# Designing a minibinder against a cupin domain

The target is a cupin type-1 domain-containing protein from Aurantimonadaceae.

Target sequence: MTVETHFFPTAEDIPNSNLPLIVITGEIEADQLTANDVQQRFRRHGWQGTWVYTVFDYWHFHLDGHEVLTCVSGEAVVGFGGEEANGGITLPMLPGDTVIVPAGVGHKRLSGSSEFKVVGGYPPGQSGTITRAGTVDVEASKREIAKLALPERDPISGAAPGALNAWH

Starting binder sequence: QLNSLSKEEILEKFEQRIMKMKKDFQDMMEQVPGDDEKEKKEIKEFFENRMENDEEEYKEAAGGESEEMQQLKKDFLEAIQ

The two are predicted to dock like this:
Amino acid sequence: MTVETHFFPTAEDIPNSNLPLIVITGEIEADQLTANDVQQRFRRHGWQGTWVYTVFDYWHFHLDGHEVLTCVSGEAVVGFGGEEANGGITLPMLPGDTVIVPAGVGHKRLSGSSEFKVVGGYPPGQSGTITRAGTVDVEASKREIAKLALPERDPISGAAPGALNAWH
Amino acid sequence: QLNSLSKEEILEKFEQRIMKMKKDFQDMMEQVPGDDEKEKKEIKEFFENRMENDEEEYKEAAGGESEEMQQLKKDFLEAIQ
């Protein structure tokens, strides 16, 4: 298992977070990568509200939840934290790649195959309402994000905290 | 956790989830510029997808489907058309 972290400062239209983006690779076996396998894995580890879809192709974030995304088919290049000129990064997402996205961290599909799908999920009581960059007050958003409880269990390994150690 | 709840409590949570999705749908549709029909279609597809996945999750927790959950799903899908 490889775990990396990336911090993003508040950008003009994107609150981002004091918590880092967590990137997890090499943990899920290839024969455990159906969408249903990944949805069940998240649920076993206390994450809920799971879905299978793509990542939108505009900058957006969630004020009401932290989010896990695991690629299960196709591939994409996904931006995080805003434009690179403003401190963001881009990452490839291939089947088995996982990101744990703090509430407020901007993300956007920059390119990808039509087959690109991720499984998404949220901690108990949280969800992923789509907020477009530029539609809300950034400082108010940071206050809303600060109210969210931190998840206890790593959605991939099930360990408490596992990769979420980066948030504690 | 849904799996620690009674069937009646799971149904109530599903109704609450649907109410939130209806509000989120309305908010997103109101933000669509002008007559951008492609974006409106994408929002409908997103919520149809989310409804299917939510129903599956709640149905599993309740130990099977119910007429009430199917009717709530049907009403939601009609409402976002």

All structures and binding effects described here come from computer prediction, and none has been measured in a laboratory.

## Gln31→Thr

What does Gln31→Thr do in the binder's first helix?

Result: It is predicted to be very harmful. Both side chains only graze target Arg132 and Thr135. Elsewhere, binder Glu45 gains a hydrogen bond to target Tyr53, while binder Glu60 loses one to target Gln40. These shifts do not readily explain so large a setback.

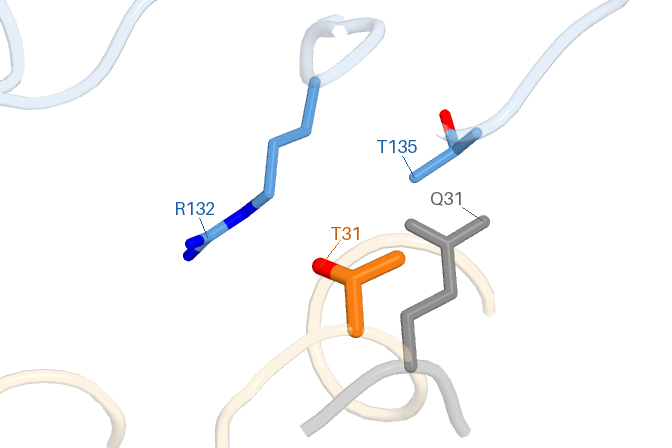
Gln31→Thr near target Arg132 and Thr135, with the old side chain gray, the new one orange and target residues blue. These views use one predicted model apiece and draw its polar contacts as dashes; only those that persist from model to model count as bonds in the text.

## Gln31→Asn

How does Gln31→Asn fare, keeping the amide on a shorter side chain?

Result: The modelled interaction gets much weaker. Asn31 has no stable contact with the target. Binder Phe46 also loses its contact with target Ile130, binder Asn49 its packing against target Tyr53, and binder Glu57 a hydrogen bond to target Thr50. Both replacements are shorter than glutamine, so length may matter here.

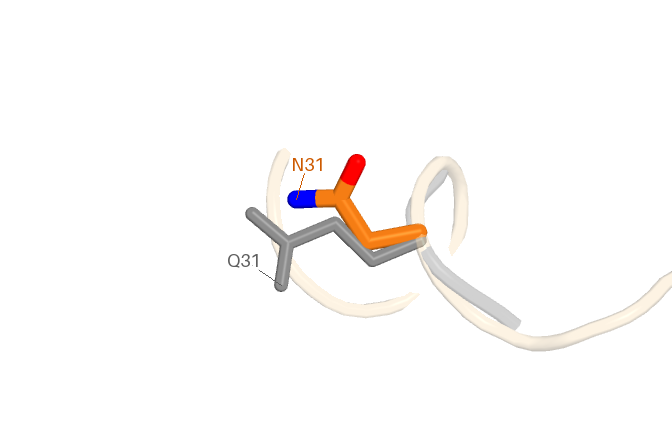
Gln31→Asn, with the old binder laid onto the new pose and no target residue close enough to draw.

## Asn49→Tyr and Arg50→Ile

What happens when the second helix takes Asn49→Tyr and Arg50→Ile together?

Result: The pair is predicted to be severely harmful. In the current lead, binder Asn49 hydrogen-bonds to the backbone of target Val52 and rests against target Tyr53. Binder Arg50 lies against target Trp51 and hydrogen-bonds to target Tyr122. The variant cannot be placed reliably on the target. Crowding by tyrosine or the loss of arginine could be responsible, but the two cannot be separated.

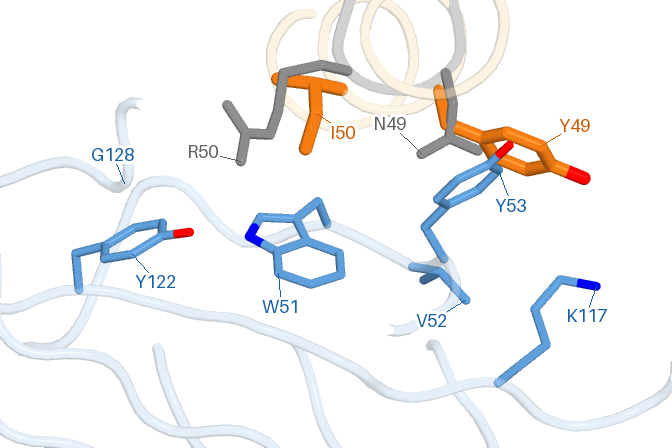
Asn49→Tyr and Arg50→Ile with target Trp51, Val52, Tyr53, Lys117, Tyr122 and Gly128.

## Glu57→Asp

What is the effect of Glu57→Asp, further along the second helix?

Result: The modelled interaction becomes far weaker. Binder Glu57 forms a salt bridge with target Arg43 and hydrogen-bonds to the target loop at Gly49 and Thr50, including its backbone. With aspartate, no dependable binding pose emerges. The charge is unchanged, which suggests that the carboxylate needs glutamate's reach to meet these partners.

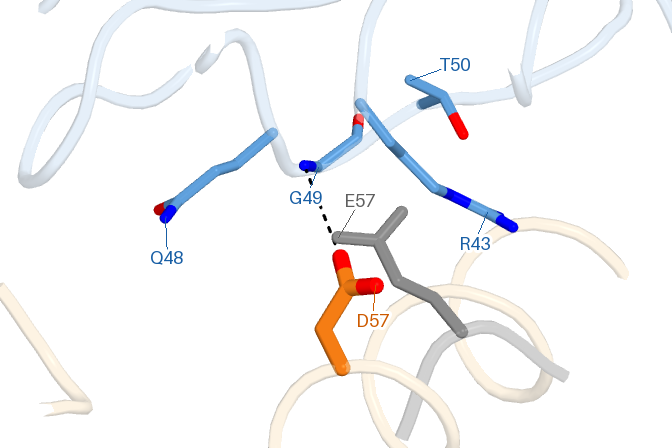
Glu57→Asp with target Arg43, Gln48, Gly49 and Thr50.

## Glu57→Thr

And Glu57→Thr, which puts a small, neutral residue there?

Result: This mutation is also predicted to be very harmful, and the binder's placement is again uncertain. Threonine cannot form the salt bridge to target Arg43 and is probably too short to reach the backbone of target Gly49 and Thr50. Both variants point to a need for a long acidic side chain.

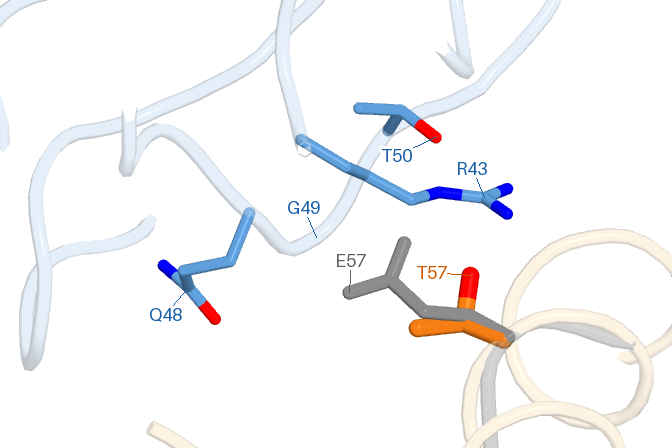
Glu57→Thr, laid onto the earlier design's pose, with target Arg43, Gln48, Gly49 and Thr50.

## Met28→Ile

How does the first helix respond to Met28→Ile?

Result: The modelled interaction gets weaker. Isoleucine touches target Ile130, as methionine does, but other contacts shift. Binder Glu45 gains a hydrogen bond to target Tyr53, and binder Phe46 meets target Trp51. Meanwhile, binder Asn49 loses its packing with target Tyr53, and binder Glu60 its bond to target Gln40. Flexible methionine may fit this spot better than a branched residue.

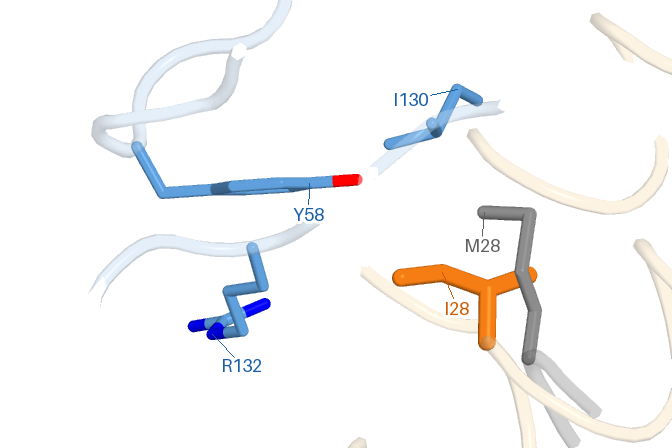
Met28→Ile with target Tyr58, Ile130 and Arg132.

## Glu42→Asp and Phe46→Tyr

What follows from combining Glu42→Asp and Phe46→Tyr in the second helix?

Result: The pair is predicted to be helpful, and this variant becomes the current lead. Binder residue 42 only brushes target Tyr53 in either form. Binder Tyr46 nestles against target Tyr53, Phe56 and Ile130, as phenylalanine does. These similar contacts leave the gain unexplained, and neither mutation can be credited alone.

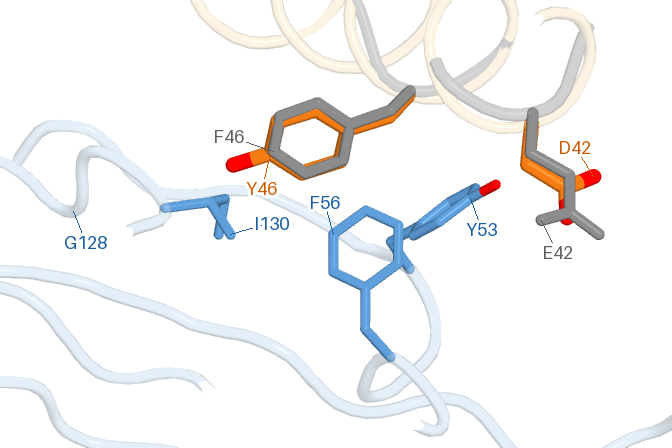
Phe46→Tyr and Glu42→Asp with target Tyr53, Phe56, Gly128 and Ile130.

## Asn49→Met

What does Asn49→Met do, with binder Arg50 left in place?

Result: The modelled interaction gets stronger, so Met49 joins the current lead. Asparagine's hydrogen bond to the backbone of target Val52 is gone, but methionine lies along target Trp51, Val52 and Tyr53. Covering this largely nonpolar strand appears to outweigh the lost bond. Methionine's flexibility may matter too, although the earlier tyrosine, tried only alongside Arg50→Ile, cannot settle that.

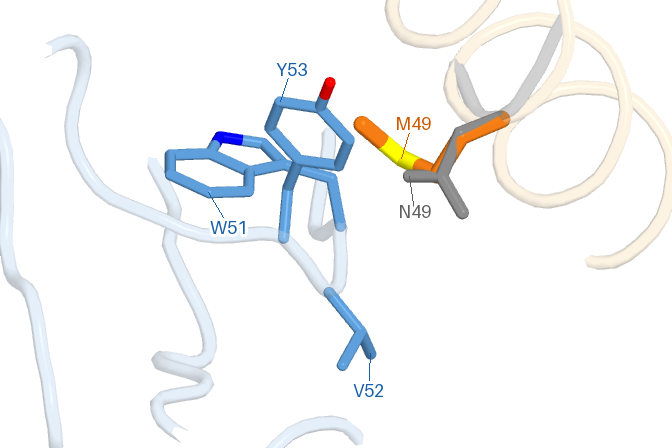
Asn49→Met with target Trp51, Val52 and Tyr53.

## Asp24→Asn

How does removing a charge from the first helix with Asp24→Asn work out?

Result: It is predicted to be helpful and is carried into the current lead. Binder Asp24 touches and hydrogen-bonds to target Thr129. Asn24 sits against both target Thr129 and Ile130 and bonds to the Ile130 backbone instead. Binder Lys20 also switches its hydrogen bond from target Thr129 to Ser127. An amide can donate hydrogen bonds and is easier to bury than a carboxylate, which may suit this loop.

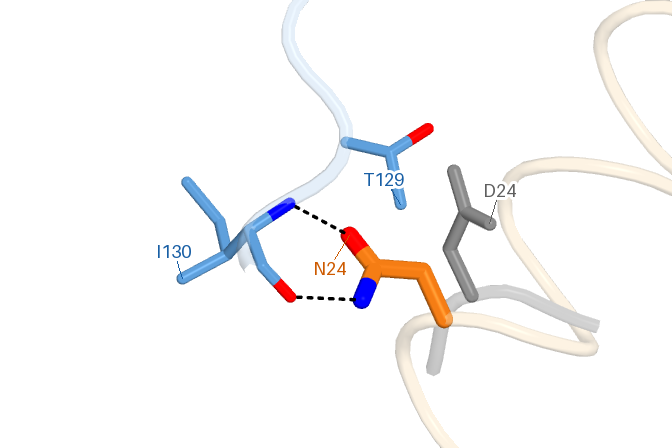
Asp24→Asn with target Thr129 and Ile130.

## Lys20→Met

What about Lys20→Met, one helical turn earlier?

Result: The mutation is predicted to be harmless but brings no gain, so the current lead stands. Methionine gives up lysine's salt bridge to target Asp64 and hydrogen bond to target Ser127, and only skims those residues and target Thr129. The polar links apparently add little, perhaps because water competes for them.

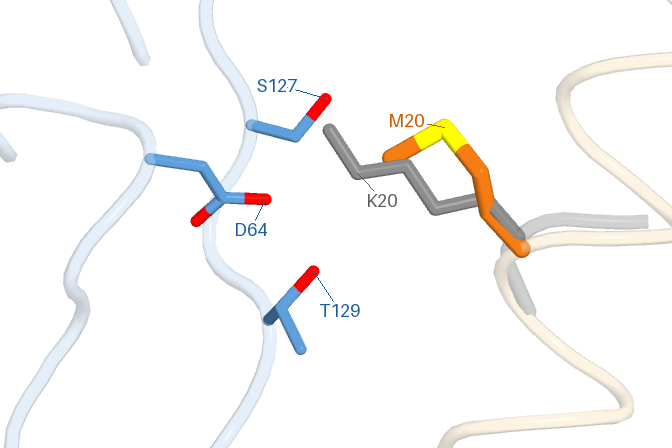
Lys20→Met with target Asp64, Ser127 and Thr129.

## Glu45→Asp

What comes of shortening an acid in the second helix with Glu45→Asp?

Result: The modelled interaction stays about the same, and Glu45 is kept. In the current lead, it leans on target Tyr53 and hydrogen-bonds to it, whereas aspartate makes only slight contact. That bond seems dispensable, possibly because binder Tyr46 and Met49 also engage the ring.

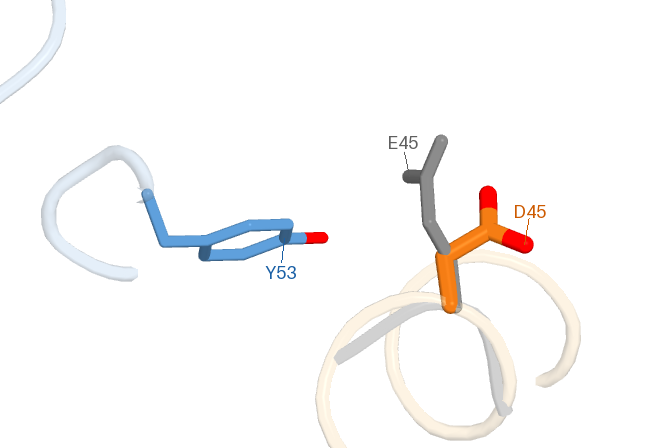
Glu45→Asp with target Tyr53.

## Gln1→His

How does Gln1→His, at the binder's N-terminus, affect the design?

Result: It is predicted to be harmless, with no benefit, and is not adopted. Glutamine just grazes target Pro124, and histidine makes no lasting contact. This loop position probably contributes little either way.

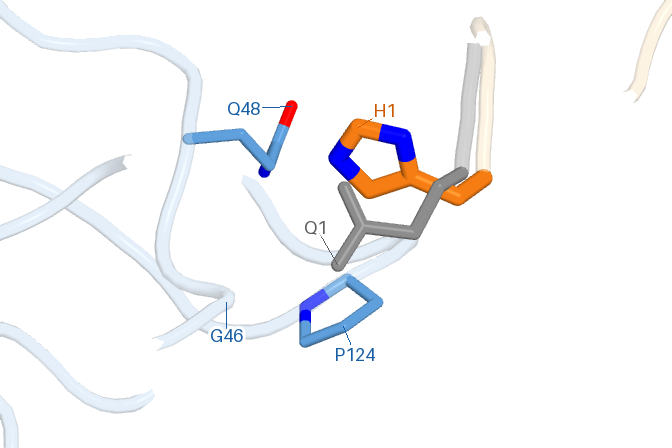
Gln1→His with target Gly46, Gln48 and Pro124.

## Tyr46→Gln

What happens when Tyr46→Gln swaps a ring for an amide?

Result: The modelled interaction weakens sharply. Binder Gln46 keeps contact with target Phe56 and gains a hydrogen bond to target Tyr58, but loses target Tyr53 and Ile130. Binder Phe47 and Arg50 now touch target Ile130. Binder Met28 parts from target Phe56, binder Pro33 from target Arg132, and the backbone of binder Asp42 loses its bond to target Tyr53. An aromatic ring, whether phenylalanine or tyrosine, seems to hold this hydrophobic patch together.

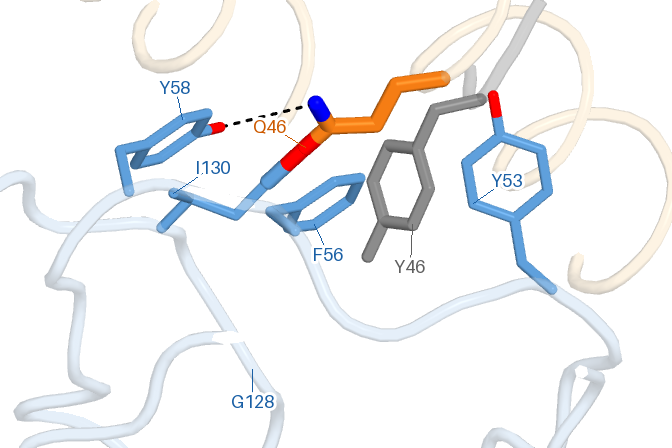
Tyr46→Gln with target Tyr53, Phe56, Tyr58, Gly128 and Ile130.

## Lys20→Leu

How does Lys20→Leu compare with the current lead?

Result: Leucine is predicted to be harmless, though no better, and lysine stays. Like methionine, it drops the bonds to target Asp64 and Ser127 and only brushes them and target Thr129. This supports the inference that the position does not need a charge.

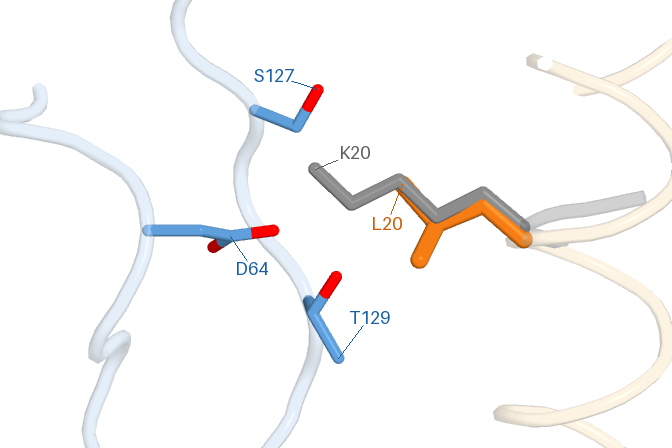
Lys20→Leu with target Asp64, Ser127 and Thr129.

## Arg17→Val and Asn53→Glu

What do Arg17→Val in the first helix and Asn53→Glu in the second do together?

Result: The modelled interaction is essentially unchanged, and neither mutation is kept. Valine loses arginine's faint contact with target Ser127. Binder Glu53 preserves asparagine's hydrogen bond to target Gln39 and its contact with target Trp51. Binder Glu57 trades contact with target Gly49 for Gln48 and loses a bond to target Thr50. Both positions look tolerant, although opposing effects could cancel.

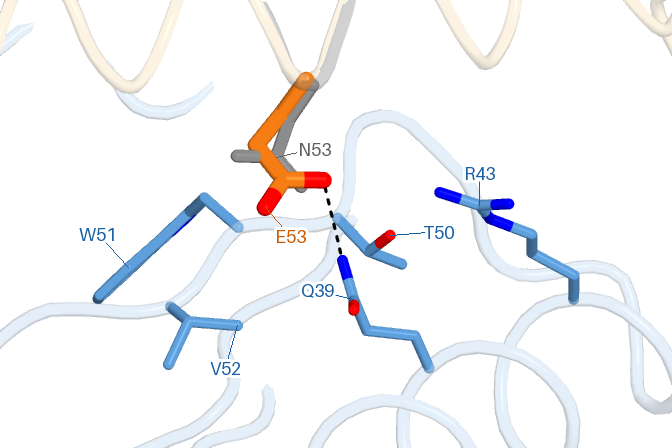
Asn53→Glu with target Gln39, Arg43, Thr50, Trp51 and Val52.

## Asp54→Ser

What is the outcome of Asp54→Ser in the second helix?

Result: It is predicted to be harmless without helping, so the current lead is retained. Aspartate's marginal contact with target Gly49 disappears, and binder Arg17 gains a hydrogen bond to target Gln48. Binder Glu57 loses its salt bridge to target Arg43, its packing with target Gly49 and a bond to target Thr50. The importance of Glu57 therefore may not rest on the salt bridge alone.

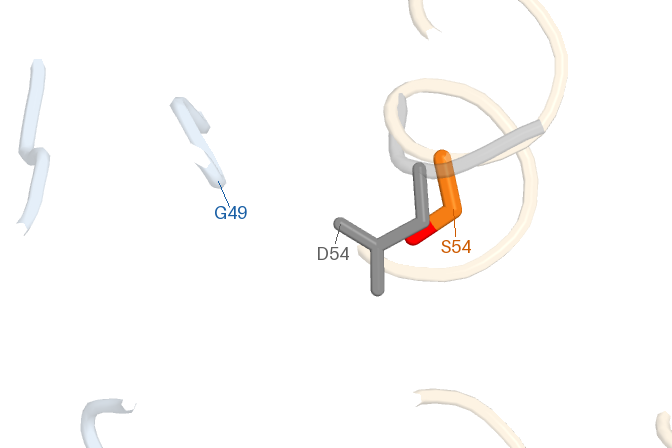
Asp54→Ser with target Gly49.

## Asn53→Lys

What does a positive charge do when introduced by Asn53→Lys?

Result: The modelled interaction holds roughly steady, and the mutation is not carried forward. Binder Lys53 still lies against target Trp51 but lacks the hydrogen bond to target Gln39. Asparagine, glutamate and lysine all touch that ring, suggesting that neither the bond nor a particular charge is required.

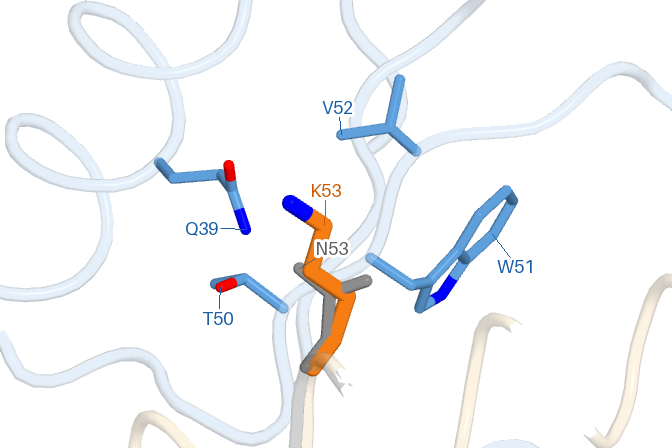
Asn53→Lys with target Gln39, Thr50, Trp51 and Val52.

## What this target wants from a binder

The best design carries Asp24→Asn, Glu42→Asp, Phe46→Tyr and Asn49→Met. Its modelled interaction is much stronger than the starting binder's, and its interface is predicted with confidence.

Final binder sequence: QLNSLSKEEILEKFEQRIMKMKKNFQDMMEQVPGDDEKEKKDIKEYFEMRMENDEEEYKEAAGGESEEMQQLKKDFLEAIQ

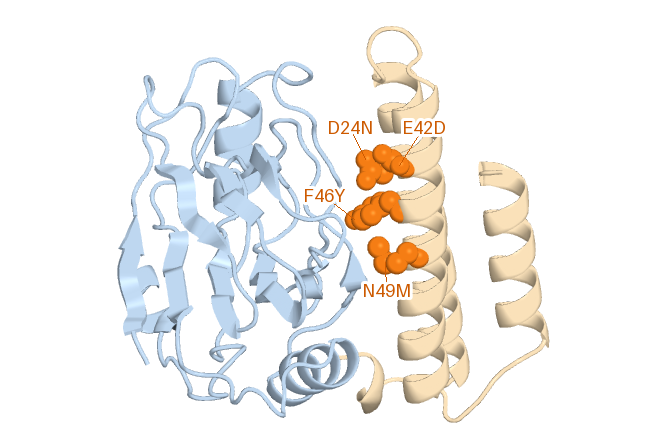
The whole final complex, with the target pale blue, the binder pale orange and side chains that differ from the start shown as orange spheres.

The predictions favor a hydrophobic center. It has an aromatic ring at binder position 46 against target Tyr53, Phe56 and Ile130, methionine at 49 along the target's Trp51–Tyr53 strand, and methionine at 28 against target Phe56 and Ile130. Around it, they favor asparagine at binder position 24 for the backbone of target Ile130, glutamine at 31 near target Thr135, and glutamate at 57 for target Arg43 and the Gly49–Thr50 loop.

Binder Glu39 and Glu60 form modelled salt bridges with target Arg132 and Arg43, respectively, but their value is untested. Binder positions 1, 17, 20, 45, 53 and 54 appear to tolerate the substitutions tried.

The predictions argue against shorter side chains at binder positions 31 and 57, isoleucine at 28, glutamine in place of the ring at 46, and the combination of Tyr49 with Ile50.